# Tuning a minibinder against the taxis protein CheF2

Target, the taxis protein CheF2 (possibly a single domain of it): MSESAIADFVSSFIPDTATHVEPVRGRVVMSKRRIVLAADDEKTTIPLNGVFDVQHETAPGDLARFFEDTVTIAYEHDEDRHVAVIEGGGSTVDRFVTLVFKALVHGTTVYAKHPARRGGRITDQPFEKGNLALSPGDLTITGDADTTIDLSTVSHFERVDREVNGSNKQLLSVRHMGSTGPITTELALSSGRKMNLLGRYIRLQYTHLKQELADVTLTSEEIEALVAIYSSGPNASLAAVLGVDASRVTMLLNDLIEKELVTDDDGIALTSLGRAAVSEHIEDVNL

Starting binder, a helical miniprotein of 63 residues: MKITLKNVAKLIYENGIKTEEEGMKLLKKEYPDIPKKEQTKLWNLGFLIKYAFPDSFKEFFLK

Co-folded model of the target and the binder:
Amino acid sequence: MSESAIADFVSSFIPDTATHVEPVRGRVVMSKRRIVLAADDEKTTIPLNGVFDVQHETAPGDLARFFEDTVTIAYEHDEDRHVAVIEGGGSTVDRFVTLVFKALVHGTTVYAKHPARRGGRITDQPFEKGNLALSPGDLTITGDADTTIDLSTVSHFERVDREVNGSNKQLLSVRHMGSTGPITTELALSSGRKMNLLGRYIRLQYTHLKQELADVTLTSEEIEALVAIYSSGPNASLAAVLGVDASRVTMLLNDLIEKELVTDDDGIALTSLGRAAVSEHIEDVNL
Amino acid sequence: MKITLKNVAKLIYENGIKTEEEGMKLLKKEYPDIPKKEQTKLWNLGFLIKYAFPDSFKEFFLK
Repeated sequence: MSESAIADFVSSFIPDTATHVEPVRGRVVMSKRRIVLAADDEKTTIPLNGVFDVQHETAPGDLARFFEDTVTIAYEHDEDRHVAVIEGGGSTVDRFVTLVFKALVHGTTVYAKHPARRGGRITDQPFEKGNLALSPGDLTITGDADTTIDLSTVSHFERVDREVNGSNKQLLSVRHMGSTGPITTELALSSGRKMNLLGRYIRLQYTHLKQELADVTLTSEEIEALVAIYSSGPNASLAAVLGVDASRVTMLLNDLIEKELVTDDDGIALTSLGRAAVSEHIEDVNL
Repeated sequence: MKITLKNVAKLIYENGIKTEEEGMKLLKKEYPDIPKKEQTKLWNLGFLIKYAFPDSFKEFFLK
């Protein structure tokens, strides 16, 4: 059966086709091909192949009267453009948003140049064919390219024009962290719609960490400690790297744990927020 | 002429409209024959699009 439900939950929503301006309570039902917003007196069908943008944010403007957070789906249906707003709070909606992006771009054929840059140095790596695989916090390219982007470490991305296999194509250029330092990966998809959706997914995945990091104050010594942990792991002598004694290292690590940049659950390791901090402070090699 | 979500979005963008009061005043001026309920609905939807999709607003709704 091609219309098996993959999400089905109770929520409140405002479809643009409705005559009302307040939310109605009903069910959100999703299959691989569509999302249905069903209430007692109305039904809205959102074909997934028509979706061109998805936003998940603190409720903007006058929507804050009704919702704390919103998911907004922009789509085309029957040559008209529409939006539907869904209540955006809670873990059920977080899973729903992930399912929506998976339905939109997971498995999509991609050509990836990885790395396109190591720090500031352009590489001679070719574009290789693969498929997108989405998971929370990660974007994986399977197949010949076979790489994973830790989305918490994305510091910059942009659309650029490049010649790929003899034709001009739009690319996503993504700066993130590899095992040995900052790298750039270039991704080519076949359509502007898919490129826009992928860019939105990337932005949604790291925006929360960026906002949290803005509230954190770090000294130069703390930044050096984070970079040392990133580069060398927990077995490195931080005292030697930082030029301080062991008691100072203990104080630094305790402060970083309190700031939630480092965890000590199974040895010293960076959290997602800690990896984001490293990415923001590491300069490209040869720049 | 028929008022559409595209037309409302364009109007909001071109005039820098930021509040419901400004939007309703402009819709009444530009489309005086349309019932107030319909004006309110179209304003709410056009304003929603601008807030939710600021980067894609011009590309998807103004063209």

The target site centred on strands bearing F52, D53, V54, Q55, T72, A74, V83 and V85. Around them lay a loop containing D16, a strand containing R81, and a patch formed by P60 and L63.

Every structure and binding effect described here was predicted by computation, and none was measured. Each step mutated the parent, meaning the best design so far, and was compared with it.

## Step 1: L48F and F60V

Together, L48F and F60V were expected to lower affinity for the target. In the parent, binder L48 on helix 3 rested against target L63, V83 and V85. Binder F60 on helix 4 lay against target F52 and hydrogen-bonded through its backbone to target R81.

The variant could not be placed reliably on the target. A rigid ring may have crowded the first site, or valine may have underfilled the second. The starting design remained the parent.

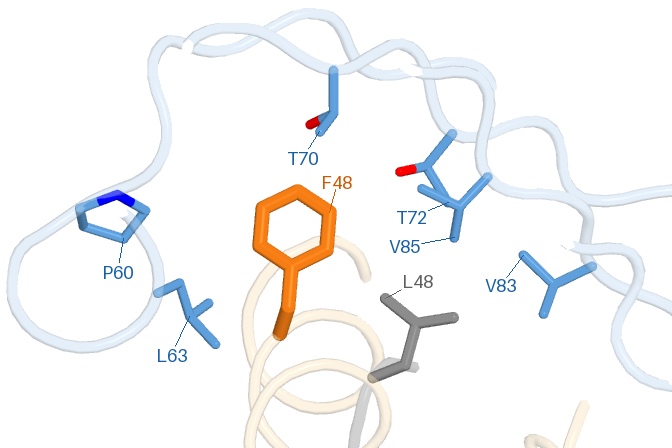
L48F near target P60, L63, V83 and V85, with the old side chain in gray, the new one in orange and target residues in blue. The close-ups each come from a single predicted structure, whose polar contacts are dashed; the text counts only contacts that most of the models share.

## Step 2: I49L and F53L

The binder received I49L and F53L, and the predicted outcome was a decline in binding. Binder I49 had touched target V83, while F53, in the loop after helix 3, had spread across target D53, V54, Q55, T72 and A74.

No dependable pose emerged. Both mutations preserved hydrophobicity but altered shape, and leucine lacks the flat face with which phenylalanine can cover neighbouring strands. Neither was kept.

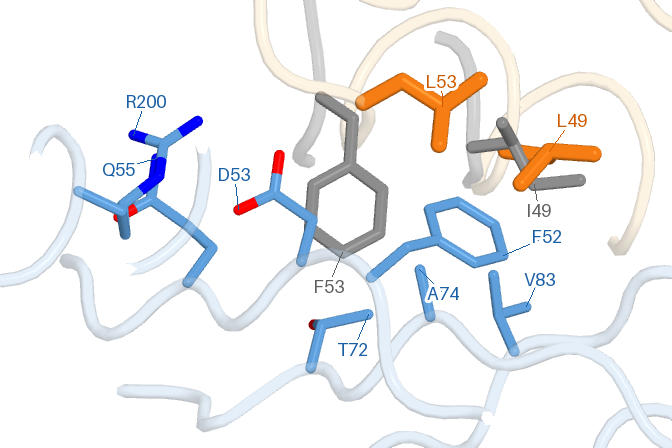
F53L and I49L, with the variant laid onto the parent's pose, near target D53, Q55, T72, A74 and V83.

## Step 3: L5I, T40L and F47M

With L5I, T40L and F47M, predicted affinity rose above the parent's. On helix 1, binder L5 had only grazed target D16 and R81, whereas I5 settled against target I14 and D16. On helix 3, F47 had lacked a lasting contact, but flexible M47 reached target L63. Position 40 made no consistent contact before or after.

The pose moved. Binder K6 gained a hydrogen bond to the backbone of target R81 and binder K41 a salt bridge to target E22, while binder L45 left target D16. Closer packing at positions 5 and 47 plausibly helped, though no mutation was tested alone. This variant became the parent.

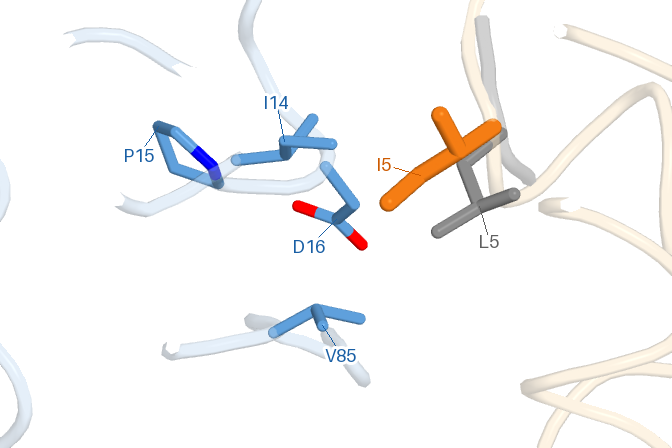
L5I, with the old binder laid onto the new pose, beside target I14, P15, D16 and V85.

## Step 4: E38R and F53N

In the model, E38R and F53N made the binder bind far worse. Binder E38 on helix 3 had leaned on target V21, and F53 had covered target D53, V54, T72, I73 and A74.

The variant had no trustworthy pose. Small, polar asparagine probably could not replace the ring's nonpolar surface, although the charge reversal at position 38 may also have contributed. The parent stayed.

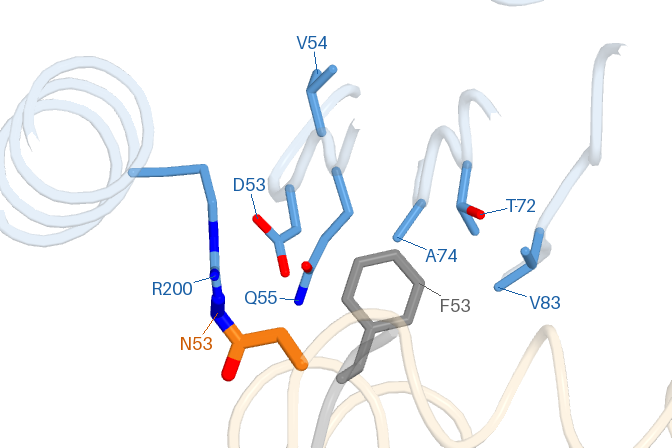
F53N among target D53, V54, Q55, T72 and A74.

## Step 5: E38R, L48N and A52L

The variant with E38R, L48N and A52L was dropped, with far weaker predicted binding. In the parent, binder E38 met target V21, and L48 sat among target L63, F67 and V85. Binder A52, late in helix 3, touched target Q55 and T72 and made a backbone hydrogen bond to Q55.

Again the pose was uncertain. Burying asparagine among hydrophobic residues costs hydration with little return, which made L48N a reasonable suspect, but the three effects could not be separated.

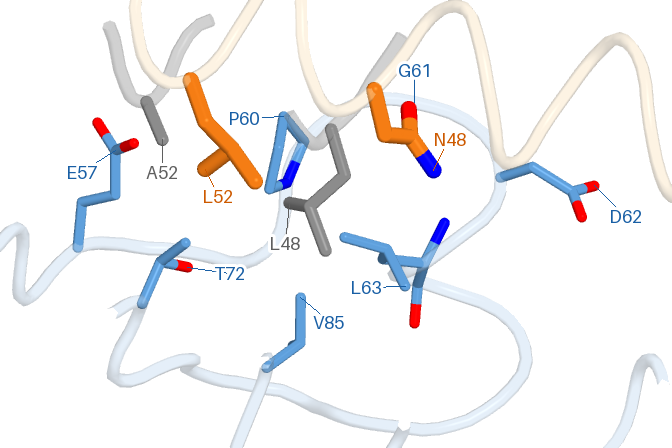
A52L and L48N near target E57, P60, L63, T72 and V85.

## Step 6: A52K and F53L

Against the parent, the A52K and F53L variant lost heavily on predicted affinity. Binder K52 kept the backbone bond to target Q55 and added hydrogen bonds to target T70 and the E57 backbone. L53, however, touched only target V83, abandoning the surface the ring had covered.

Binder F60 also lost target F52, and binder F61 lost target V83. The new polar bonds apparently did not repay the lost packing, and the parent was retained.

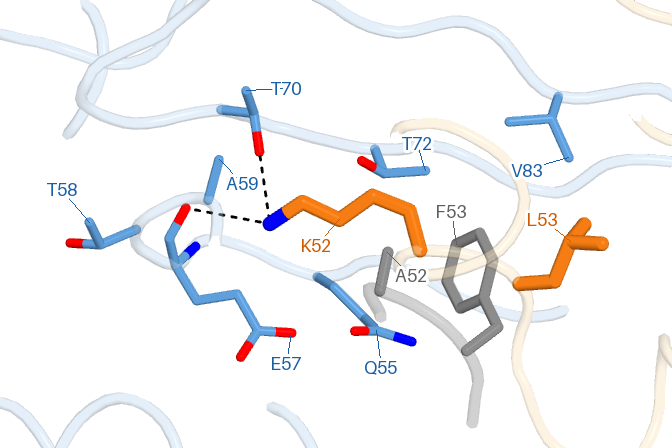
A52K and F53L near target Q55, E57, T70, T72 and V83.

## Step 7: N44Y and F53S

The pair N44Y and F53S was expected to weaken binding. On helix 3, binder N44 had touched target L63, F66 and F67; Y44 reached A59, P60, L63 and F67. Little S53 held no lasting contact.

The binder shifted, and its M47 and L48 both came away from target L63. Tyrosine may have displaced its neighbours while serine left the strands uncovered. Both mutations were discarded.

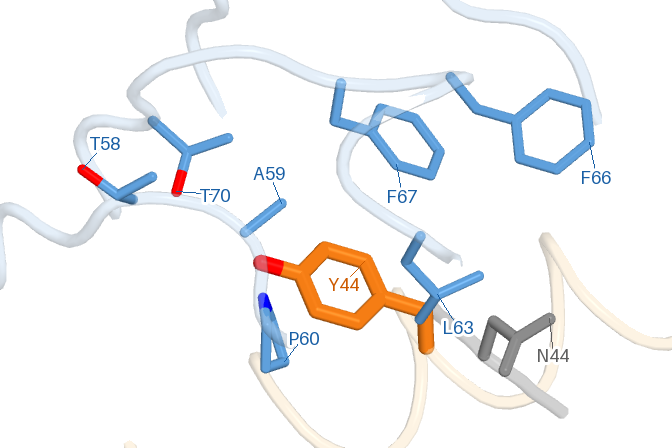
N44Y beside target A59, P60, L63, F66 and F67.

## Step 8: I5Y and E38W

Next came I5Y and E38W, and the computed result was a decline in binding. Binder Y5 extended isoleucine's packing to target P15 and V83 and hydrogen-bonded to the backbone of target I14, D16 and V83. W38 added target H20 to the existing V21 contact, and binder E59 formed a salt bridge with target R81.

These gains did not explain the result. Binder L48 did lose target L63, and F61 lost target V83, so the larger rings may have disturbed packing elsewhere. The parent stood.

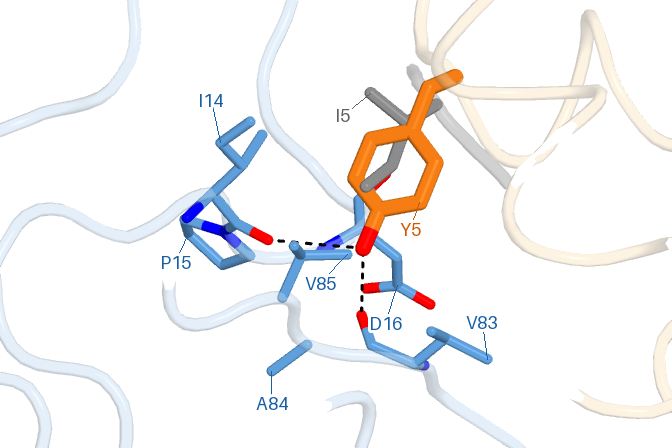
I5Y beside target I14, P15, D16 and V83.

## Step 9: I3L, M47Y and F53V

With I3L, M47Y and F53V, affinity probably sank below the parent's, according to the prediction. Position 3, in the binder's opening loop, only brushed the target as either residue, and Y47 touched target L63 as methionine had. V53 gave up the ring's broad footprint for target V83 alone.

In the shifted pose, binder I5 and K6 paired backbones with target A18 and D16, while binder N44 lost target L63 and F67. Shrinking position 53 again seemed a likely cost, and nothing was carried forward.

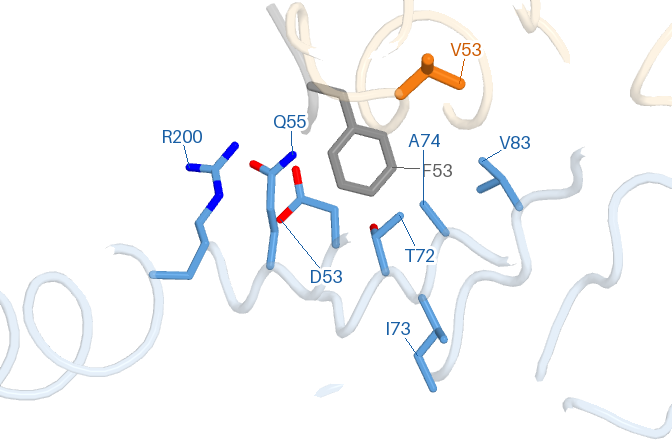
F53V near target D53, Q55, T72, A74 and V83.

## Step 10: F53R, S56R and F60K

F53R, S56R and F60K made the binder bind far worse in the prediction. Binder F53 had covered the target strands, S56 on helix 4 had skimmed target D53, and F60 had rested on target F52.

No credible pose was found. Although target D53 offered a negative charge, trading both rings for cations probably sacrificed too much nonpolar packing. The parent was unchanged.

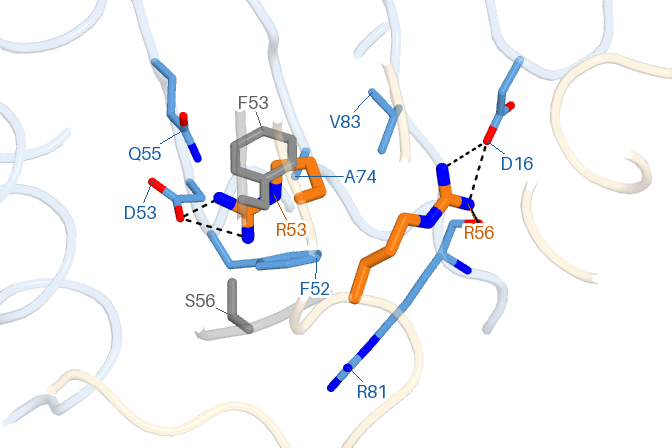
F53R and S56R near target F52, D53, Q55, A74 and R81.

## Step 11: K6W and F61Y

The K6W and F61Y variant was set aside, as its modelled binding was far weaker. Binder K6 on helix 1 had touched target D16 and bonded to the target R81 backbone. W6 instead lay against target F52, R81 and H82, without that bond. On helix 4, Y61 lost phenylalanine's contact with target V83.

The pose moved, pulling binder I5 from target I14 and binder N44 from target L63 and F66. Tryptophan's bulk may have forced this rearrangement, though tyrosine's added hydroxyl could also have mattered.

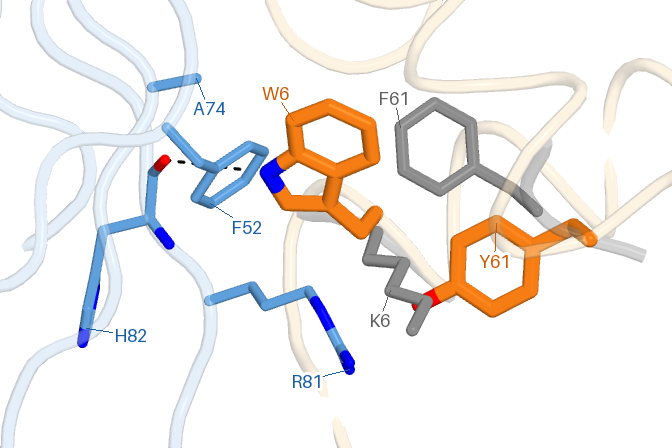
K6W and F61Y, with the old binder laid onto the new pose, near target F52, A74, R81 and H82.

## Step 12: I5V, L48N and A52V

Compared with the parent, the I5V, L48N and A52V variant lost by a wide margin on predicted affinity. It had no reliable pose to inspect.

V5 shortened the side chain that met target I14 and D16, and V52 put a β-branched residue, unfavorable in helices, beside target Q55 and T72. N48 again placed an amide at the hydrophobic patch around target L63. Its recurrence from step 5 strengthened suspicion without isolating it. The parent was kept.

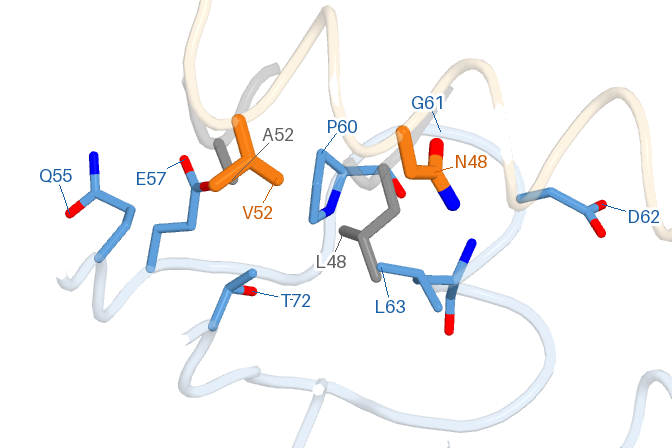
A52V and L48N near target Q55, E57, P60, L63 and T72.

## Step 13: K6Y, L48V and F61T

K6Y, L48V and F61T were expected to reduce affinity. Binder Y6 lay against target R81, H82 and V83 and made a backbone hydrogen bond to target D16, but lost lysine's bond to R81. V48 touched target D62 and L63, no longer reaching F67 or V85. T61 made no lasting contact.

As in step 11, the binder shifted and its I5 left target I14. A ring at position 6, reduced hydrophobic bulk at 48 and 61, or both, could have been responsible. None was adopted.

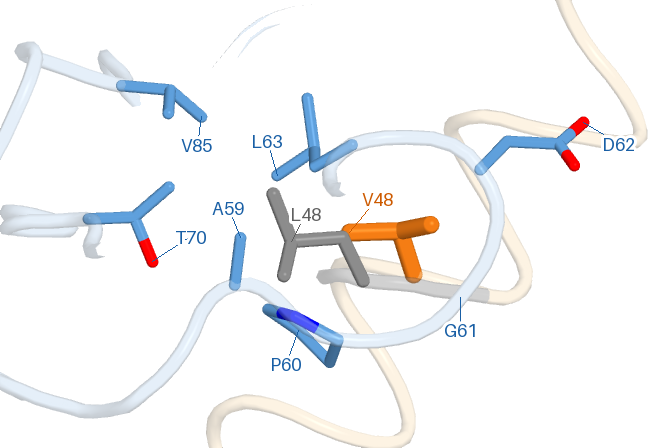
L48V near target P60, D62, L63 and V85.

## Step 14: K6Q and A52L

The binder received K6Q and A52L, and the predicted outcome was a large improvement in binding. Binder Q6 kept the hydrogen bond to the target R81 backbone and now packed against that residue, leaving target D16. Neutral glutamine may sit beside arginine more comfortably than lysine does. Binder L52 retained packing with target Q55 and T72 and extended to E57, while its backbone hydrogen bond switched from Q55 to target R200.

The pose adjusted: binder I5 exchanged target I14 for H82, and binder K41 traded its salt bridge with target E22 for a bond to the P15 backbone. A52L had also appeared in step 5, so that loss probably reflected its partner mutations or their combination. Here neither mutation could be credited alone, and both were kept.

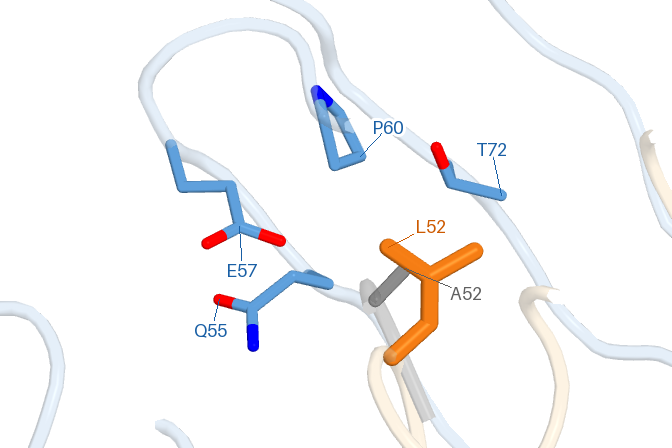
A52L beside target Q55, E57, P60 and T72.

## The resulting design

The best design overall came from step 14 and carried L5I, K6Q, T40L, F47M and A52L. Its interface was modelled with confidence, and its predicted binding was far better than the starting design's.

Final binder: MKITIQNVAKLIYENGIKTEEEGMKLLKKEYPDIPKKEQLKLWNLGMLIKYLFPDSFKEFFLK

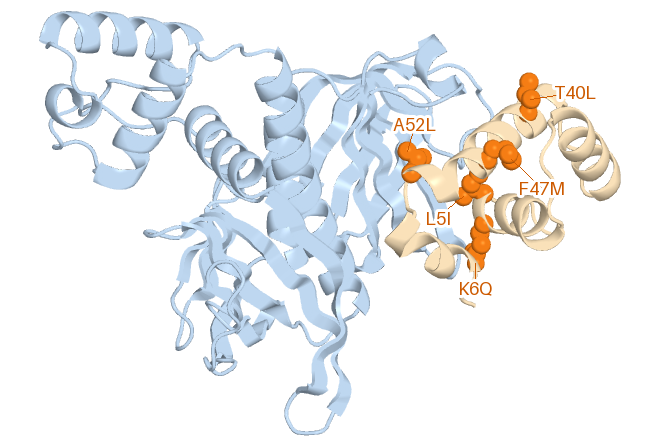
The whole final complex, with the target in pale blue, the binder in pale orange and side chains that differ from the start as orange spheres.

## What the predictions favor for CheF2

The predictions favored a hydrophobic binder face across the target strands. Binder F53 covered target D53, V54, Q55, T72 and A74, and every variant replacing it fared worse, although each carried other mutations. Binder F60 supplied another ring against target F52, A74, R81 and V83. Medium aliphatic side chains completed the face: L48 at target P60 and L63, I49 at target V83, and L52 at target Q55, E57 and T72.

At the edges, the favored design had isoleucine at position 5 and a slender hydrogen-bond donor, glutamine, at position 6 beside target R81. Binder K41 bonded to the target backbone at P15, A18 and H20, S56 bonded to target D53, and E59 formed a salt bridge with target R193.

The predictions argued against small, polar or charged replacements at binder positions 48, 53 and 60, and against bulky rings at 5, 6 and 48. Extra contacts at a mutated residue were a poor guide when packing around target F52, L63 or V83 was lost.